The binder covered a patch of a UMP kinase from Nitrososphaerota made mostly of loops, with parts of helices alongside. The surface mixed acidic and basic side chains with tyrosines and a histidine, and the 63-residue minibinder laid two helices against it.

Target sequence: MERRIVVKLSGRVFGDDIHLLRDYIDMFYTINDVQPIIVAGGGATARHYINHARASGADESTLDELGIQVSRLNAKLLICAAGDRSYPHVPHTLADVKTAAESGLMVMSGGLYPGQSTNGTAALIAERVGASMFLNATDVDGVYDSDPNIHKDAKIFKTITISKLQDILINNTSIAGGYDLLDIIALKTIQRSLITTRIIRATPDNLENILRHKKTDIGTLIQPD

Starting binder: SNEELIRQVEEDIAFVKRRIRFRRRALKNPNITPKERKEYERIIKRLKAALKIFKKRKRRLRR

Predicted structure:
């Protein structure tokens, strides 16, 4: 019996290493008891388009729509890498994601709605498809008690409650490019639906160790209050 | 529209049928390794399950 697992992949995965997507797909396909539902971030390409549009005077909802479109292009790259192991279309709504998940194939999604991050979108998808786990594969090893780029003595929490994480994010929101691991939509969704959530560094090895080898000590485990 | 949804699911059915046929032909290659055989058989099984779901969707869309 296959479990649905939502994985949000950092937009950095869609960078210059053109073979990395296949590495993720091949790794996911080795895991027999999981149906992966992958949410792609927009990455540097999204920032490029958004910076151009902002300089031309675009409003925030237009910037959000551009980010969504780029994340969906990245999801299409995942579909290309997966071939017939993937549902063939990028979903555009939560209902589309649920329909795609019913196929039993891997599902590749980008953003869905303006006004939320792809982290918030991934949490909503996890709720909608009844995912047993949400893995936020990002650019840091886990949740630090302060910004590790500023404070060399920052430490990773092995486990953290939603309330504690929210406190940390409030106290560390001031710095550009800062500590934006989960937005308020993601936190509320995880809490209300009791979604087992882990923040990890995006590597094929980390995901394989969690999903196939059942390792429990990678990154930060987020527990509902 | 409902007509657009029916067209999409028909394309999905055709795609899955084509991929099942391709993978079955690949299984007939005498040089296939045991690992590849296991992988292709697993892909075919999943594609056949997806095909059932797509056919069910098509019936629902036609009422």
């Amino acid at each position: 019996m296959e479990r649905r697992i939502v994985v949000k992949l950092s937009g950095r995965v869609f960078g210059d290493d053109i073979h990395l997507l296949r590495d993720y797909i091949d790794m996911f396909y080795t895991i027999n008891d999981v149906q992966p539902i992958i949410v792609a971030g927009g990455g540097a390409t999204a920032r490029h388009y958004i910076n151009h549009a902002r300089a031309s005077g675009a409003d925030e909802s237009t910037l959000d729509e551009l980010g969504i479109q780029v994340s969906r292009l990245n999801a299409k790259l995942l579909i290309c890498a997966a071939g017939d192991r993937s549902y063939p279309h990028v979903p555009h709504t939560l209902a589309d994601v649920k329909t795609a998940a019913e196929s039993g194939l891997m599902v590749m999604s980008g953003g869905l709605y303006p006004g939320q991050s792809t982290n918030g979108t991934a949490a909503l998808i996890a709720e909608r498809v009844g995912a047993s786990m949400f893995l936020n594969a990002t650019d840091v090893d886990g949740v630090y008690d302060s910004d590790p780029n500023i404070h060399k003595d920052a430490k990773i929490f092995k486990t953290i409650t939603i309330s504690k994480l929210q406190d940390i994010l409030i106290n560390n929101t001031s710095i550009a490019g800062g500590y934006d691991l989960l937005d308020i939509i993601a936190l509320k969704t995880i809490q209300r639906s009791l979604i087992t959530t882990r923040i990890i560094r995006a590597t094929p090895d980390n995901l394989e160790n969690i999903l196939r080898h059942k390792k429990t000590d990678i990154g930060t485990l987020i527990q509902p209050d | 529209s409902n007509e657009e949804l029916i067209r999409q699911v028909e394309e999905d059915i055709a795609f899955v049928k084509r991929r099942i046929r391709f993978r079955r032909r690949a299984l007939k290659n005498p040089n296939i390794t045991p690992k590849e055989r296991k992988e292709y058989e697993r892909i075919i099984k999943r594609l056949k399950a997806a095909l059932k779901i797509f056919k069910k969707r098509k019936r629902r869309l036609r009422r």

All structures and binding effects described here are model predictions and should not be taken as experimental findings. Each mutant was compared with the template, the best design up to that point, and its substitutions were kept only if it became the new template.

## Mutant 1: R19K

R19, on the binder's first helix, lay against target D84 and formed a salt bridge with it. Honestly, the R19K mutant looked like a big step backward in predicted binding. It had no reliable docking arrangement. Lysine keeps the charge, so arginine's reach and broad guanidinium group were probably what mattered.

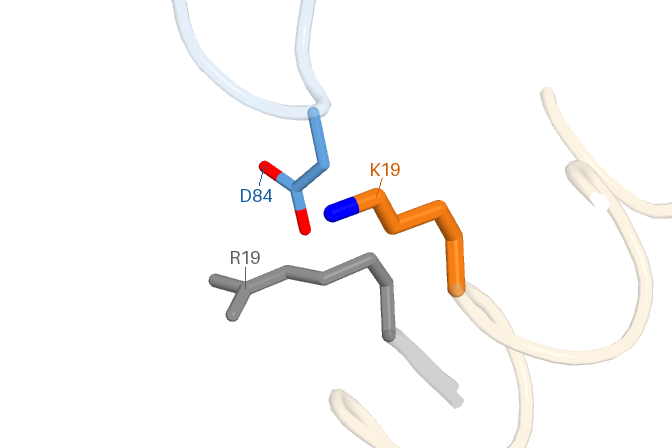
R19K beside target D84, with the old side chain in gray, the new one in orange and the target in blue. Only one of the repeated predictions is pictured each time, with dashes for its possible hydrogen bonds; only those that persist from model to model count as bonds in the text.

## Mutant 2: L47F

Binder L47, on the second helix, also rested on target D84. What L47F produced was far weaker predicted binding. The complex could not be modeled with confidence, perhaps because a rigid ring was too bulky for the space that leucine filled.

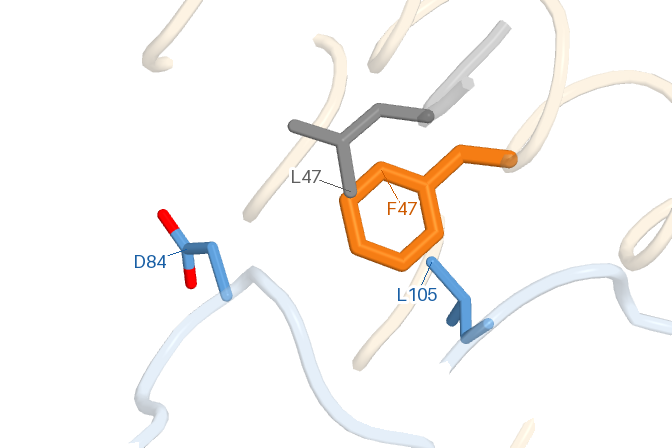
L47F with target D84 and L105.

## Mutant 3: R57Y

Late in the second helix, binder R57 lay against target T99 and hydrogen-bonded to its backbone and to target Y87. Modeling suggested that, upon R57Y, the binder lost much of its affinity. Its placement became uncertain. Tyrosine presumably could not reproduce the contacts of a long, flexible hydrogen-bond donor.

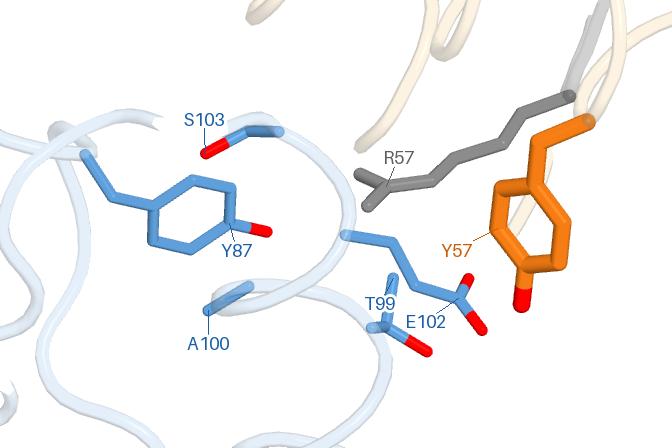
R57Y with target Y87, T99, E102 and S103.

## Mutant 4: R42Y

Binder R42, on the second helix, touched target Y29 and N32, hydrogen-bonding to the backbone of the former and to the latter. Honestly, R42Y looked like a major setback in the prediction. No convincing complex emerged, and I suspect the stiff ring fitted this edge of the site poorly.

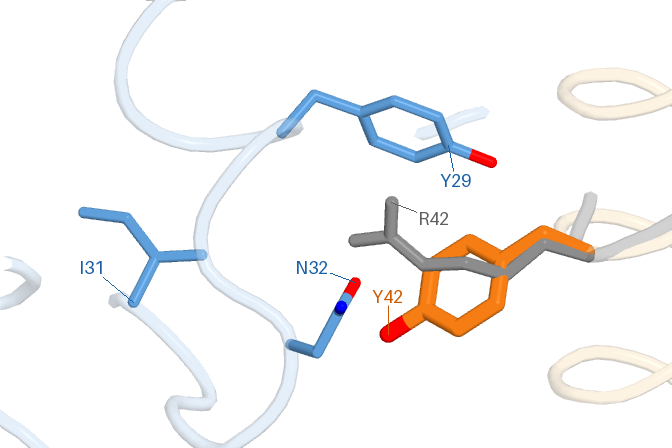
R42Y with target Y29, I31 and N32.

## Mutant 5: R46V

One turn along, binder R46 paired with target E2 and leaned on target Y29. What R46V produced in the model was much weaker binding. The binder had no dependable position. Short, uncharged valine likely lacked both the charge for the glutamate and the reach for the tyrosine.

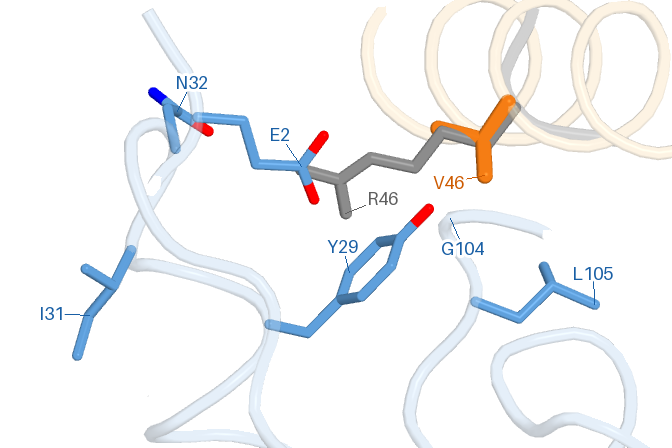
R46V with target E2, Y29, N32 and L105.

## Mutant 6: Q8T

Binder Q8, early in the first helix, rested against target H89. Modeling suggested that Q8T cost the binder a great deal of affinity. The docking was too uncertain to interpret. Threonine may have been too short for the histidine, and its β-branch is also less comfortable in a helix.

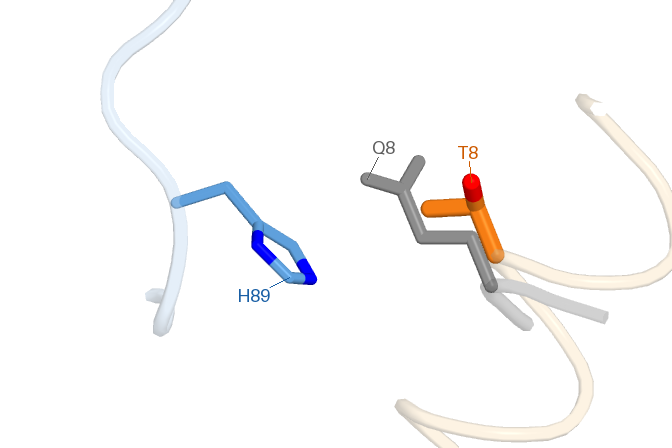
Q8T beside target H89.

## Mutant 7: I53F

Binder I53, on the second helix, touched only target E102. Honestly, the I53F mutant looked like a large improvement in predicted binding, and it became the template. The ring spread across target T99, E102 and S103. Binder F54 also gained contact with target P88, while binder A50 let go of target S103. The broad aromatic face probably covered this helical surface more fully than isoleucine could.

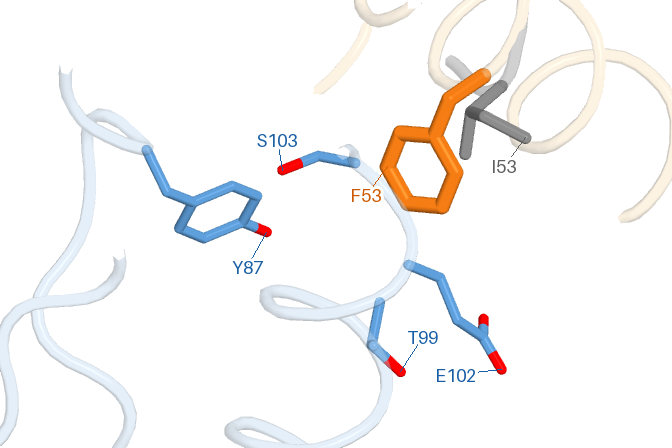
I53F with target Y87, T99, E102 and S103.

## Mutant 8: R19K with F53 present

In the new template, binder R19 still lay against target D84 and formed its salt bridge. What R19K produced here was much weaker predicted binding. Lysine touched the aspartate but made no salt bridge, and binder F15 lost contact with that same residue. A new backbone hydrogen bond between binder I43 and target Y29 evidently did not compensate. Both lysine mutants pointed to a need for arginine's geometry as well as its charge.

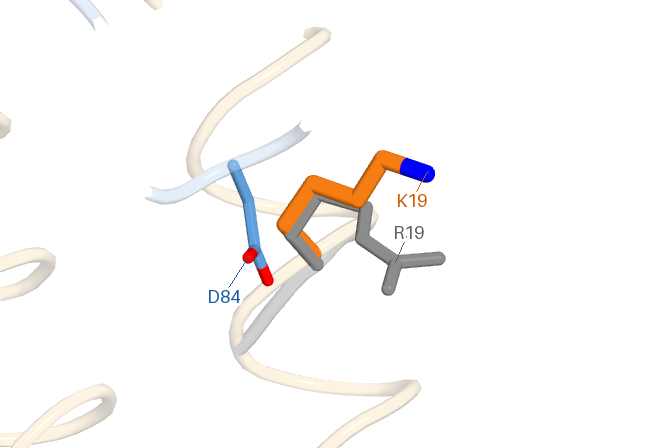
R19K beside target D84.

## Mutant 9: F53L

Binder F53 spanned target T99, E102 and S103. Modeling suggested that, upon F53L, affinity fell sharply. There was no trustworthy complex to inspect. With both leucine and isoleucine faring worse than phenylalanine, the site seemed to want a large, flat side chain, beyond simple hydrophobicity.

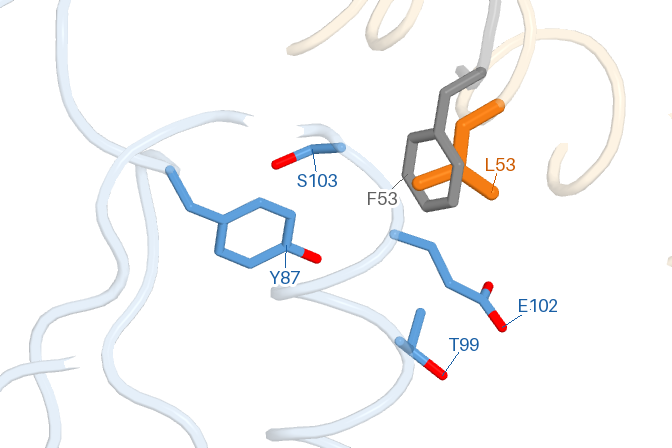
F53L with target Y87, T99, E102 and S103.

## Mutant 10: F54I

Next door, binder F54 nestled against target Y87 and P88. Honestly, F54I looked like a long step backward in the model. The binder could not be placed confidently. Aromatic rings sit well against tyrosine and proline, and the smaller isoleucine probably could not supply that surface.

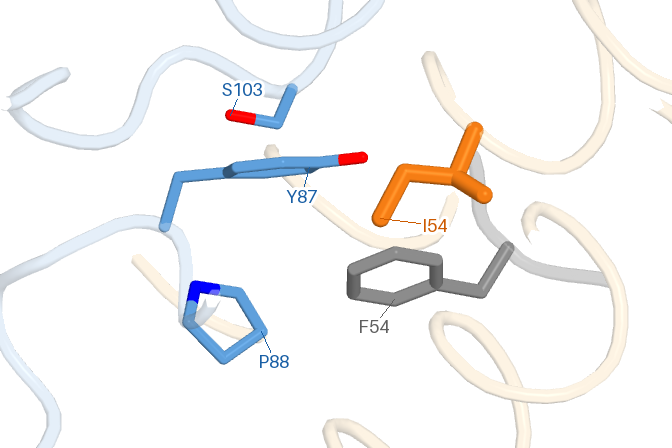
F54I with target Y87, P88 and S103.

## Mutant 11: I43T

Binder I43, on the second helix, touched target Y29 and R85. What I43T produced was tighter predicted binding, and this mutant became the template. Threonine gave up those packing contacts and hydrogen-bonded to target Y29. A small hydroxyl-bearing side chain apparently suited this partly polar spot better than a purely greasy one.

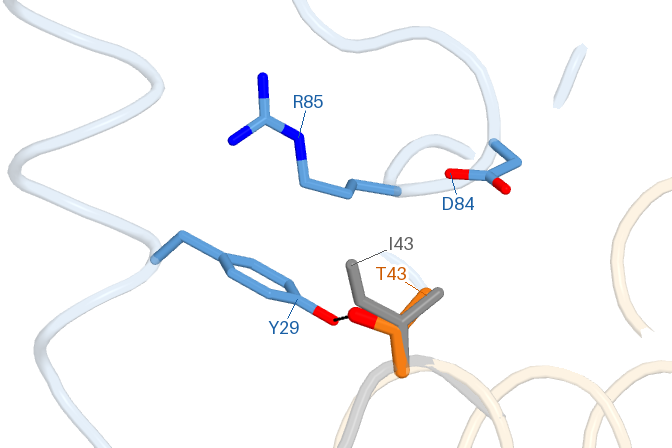
I43T with target Y29, D84 and R85.

## Mutant 12: F15W and R42L

Binder F15, on the first helix, lay on target D84. Binder R42 now hydrogen-bonded to the backbone of target Y29 and I31, and both touched and hydrogen-bonded to target N32. Modeling suggested that, upon F15W and R42L together, the binder gained affinity, and both went into the template.

W15 kept the contact with target D84 and extended to target P88, while L42 traded the hydrogen bonds for contact with target Y29. The larger indole and the leucine could each have added useful packing, but neither was tested alone. The arginine's hydrogen bonds were at least dispensable in this pairing, so their loss may not fully explain the earlier R42Y result.

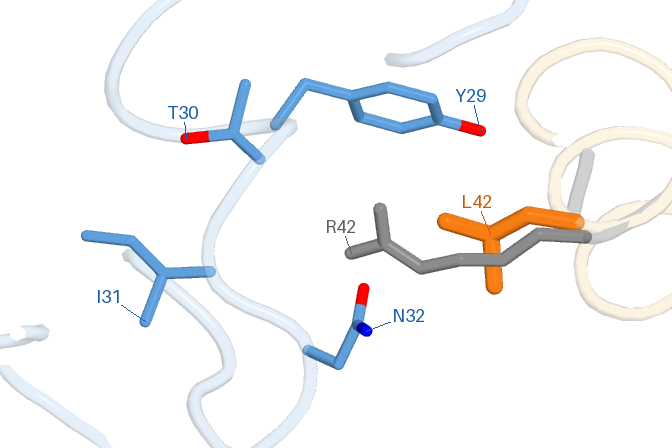
R42L with target Y29, T30, I31 and N32.

## Mutant 13: N2R and Q8F

On the first helix, binder N2 had no persistent contact with the target, and binder Q8 rested on target H89. Honestly, the double mutant looked like a severe step backward in predicted binding. Neither R2 nor F8 engaged the target steadily. The lost histidine contact was a plausible cause, though this mutant alone could not separate the substitutions.

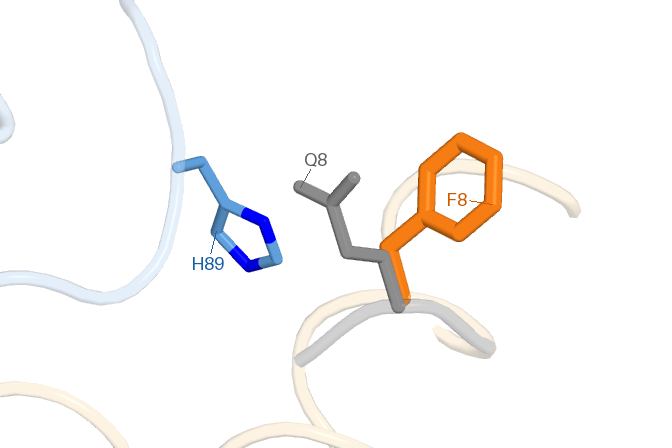
Q8F beside target H89.

## Mutant 14: Q8F

Here only binder Q8, the partner of target H89, was replaced. What Q8F produced was far weaker predicted binding. F8 made no lasting target contact, and binder F54 came away from target P88. Q8F was thus enough for a large loss without N2R. Given the threonine result too, glutamine's slender, flexible, polar side chain seemed the best match for the histidine.

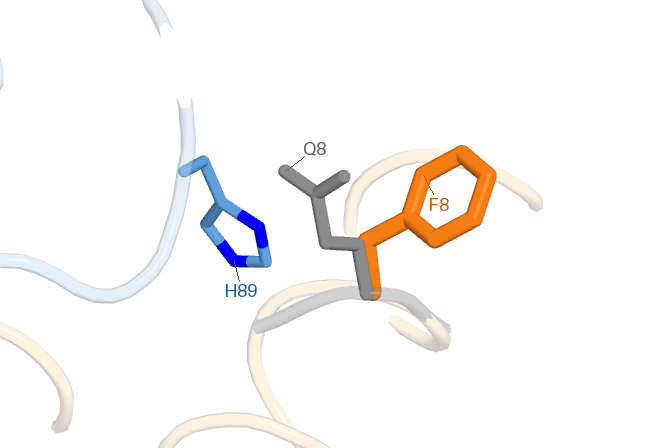
Q8F, as a single substitution, beside target H89.

## Mutant 15: R46K

Binder R46 still formed a salt bridge with target E2 and leaned on target Y29. Modeling suggested that, upon R46K, the binder retained about the same affinity, and the template stayed as it was. Lysine preserved both contacts. Set beside the valine mutant, this implied that length and positive charge sufficed here, unlike at binder position 19.

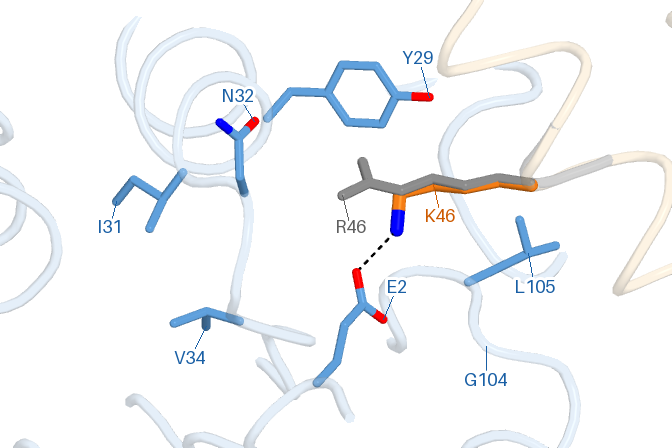
R46K with target E2, Y29, N32 and L105.

## Mutant 16: A50V

Binder A50, on the second helix, sat against target L105. Honestly, A50V looked like a substantial step backward in the prediction. Valine still touched the leucine, but binder E39 lost its contact with target Y29 and its salt bridge to target R85. Binder R23 also moved away from the like-charged target R85, evidently too small a relief. The added bulk may have nudged the helices out of position.

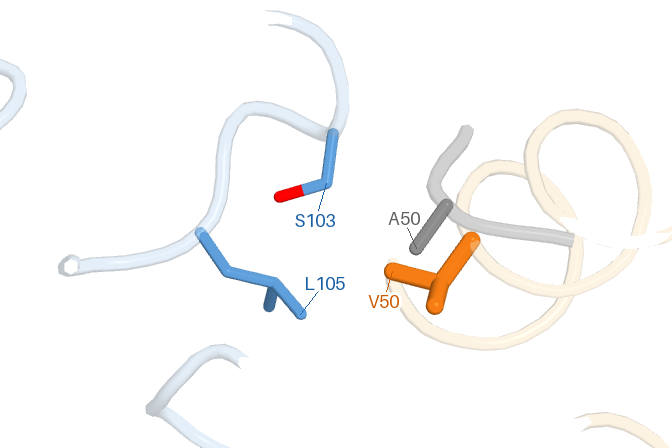
A50V with target S103 and L105.

## What the target wanted

The best design was mutant 12, carrying F15W, R42L, I43T and I53F. Its interface was modeled confidently, and its predicted binding was far better than that of the starting binder.

Final binder: SNEELIRQVEEDIAWVKRRIRFRRRALKNPNITPKERKEYELTIKRLKAALKFFKKRKRRLRR

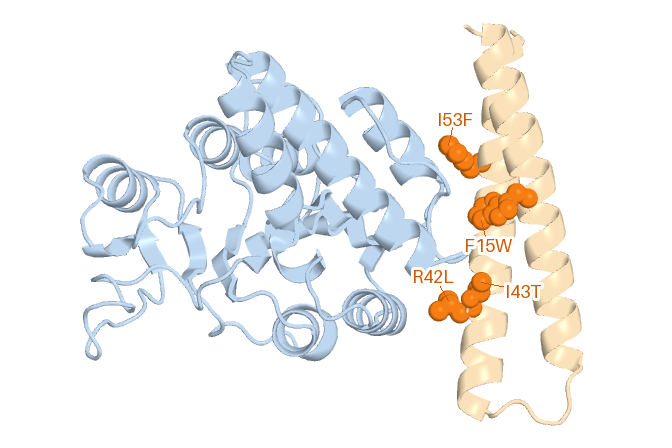
The final complex, with the target in pale blue, the binder in pale orange and the side chains that differ from the start as orange spheres.

The predictions favored a binder gathered around target D84, with salt bridges from R19 and R23 and packing from W15 and L47. Nearby, they favored phenylalanine at binder 53 over target T99, E102 and S103, and another at binder 54 against target Y87 and P88. Binder R57 was worth keeping, although in the final model it only lay against target T99.

Around target Y29, the preferred binder residues were a hydrogen-bonding threonine at 43, leucine at 42 (supported only together with W15), and arginine or lysine at 46 to reach target E2. Binder E39 paired with target R85, and binder Q8 and D12 held target H89, though positions 12, 23 and 39 were never varied.

The models argued against lysine at binder 19, the aliphatic replacements tried at 53 and 54, β-branched residues at 8, 46 and 50, and aromatic rings at 8, 42, 47 and 57. Extra bulk appeared to help only where there was open surface to cover, and beside target L105 alanine was preferred.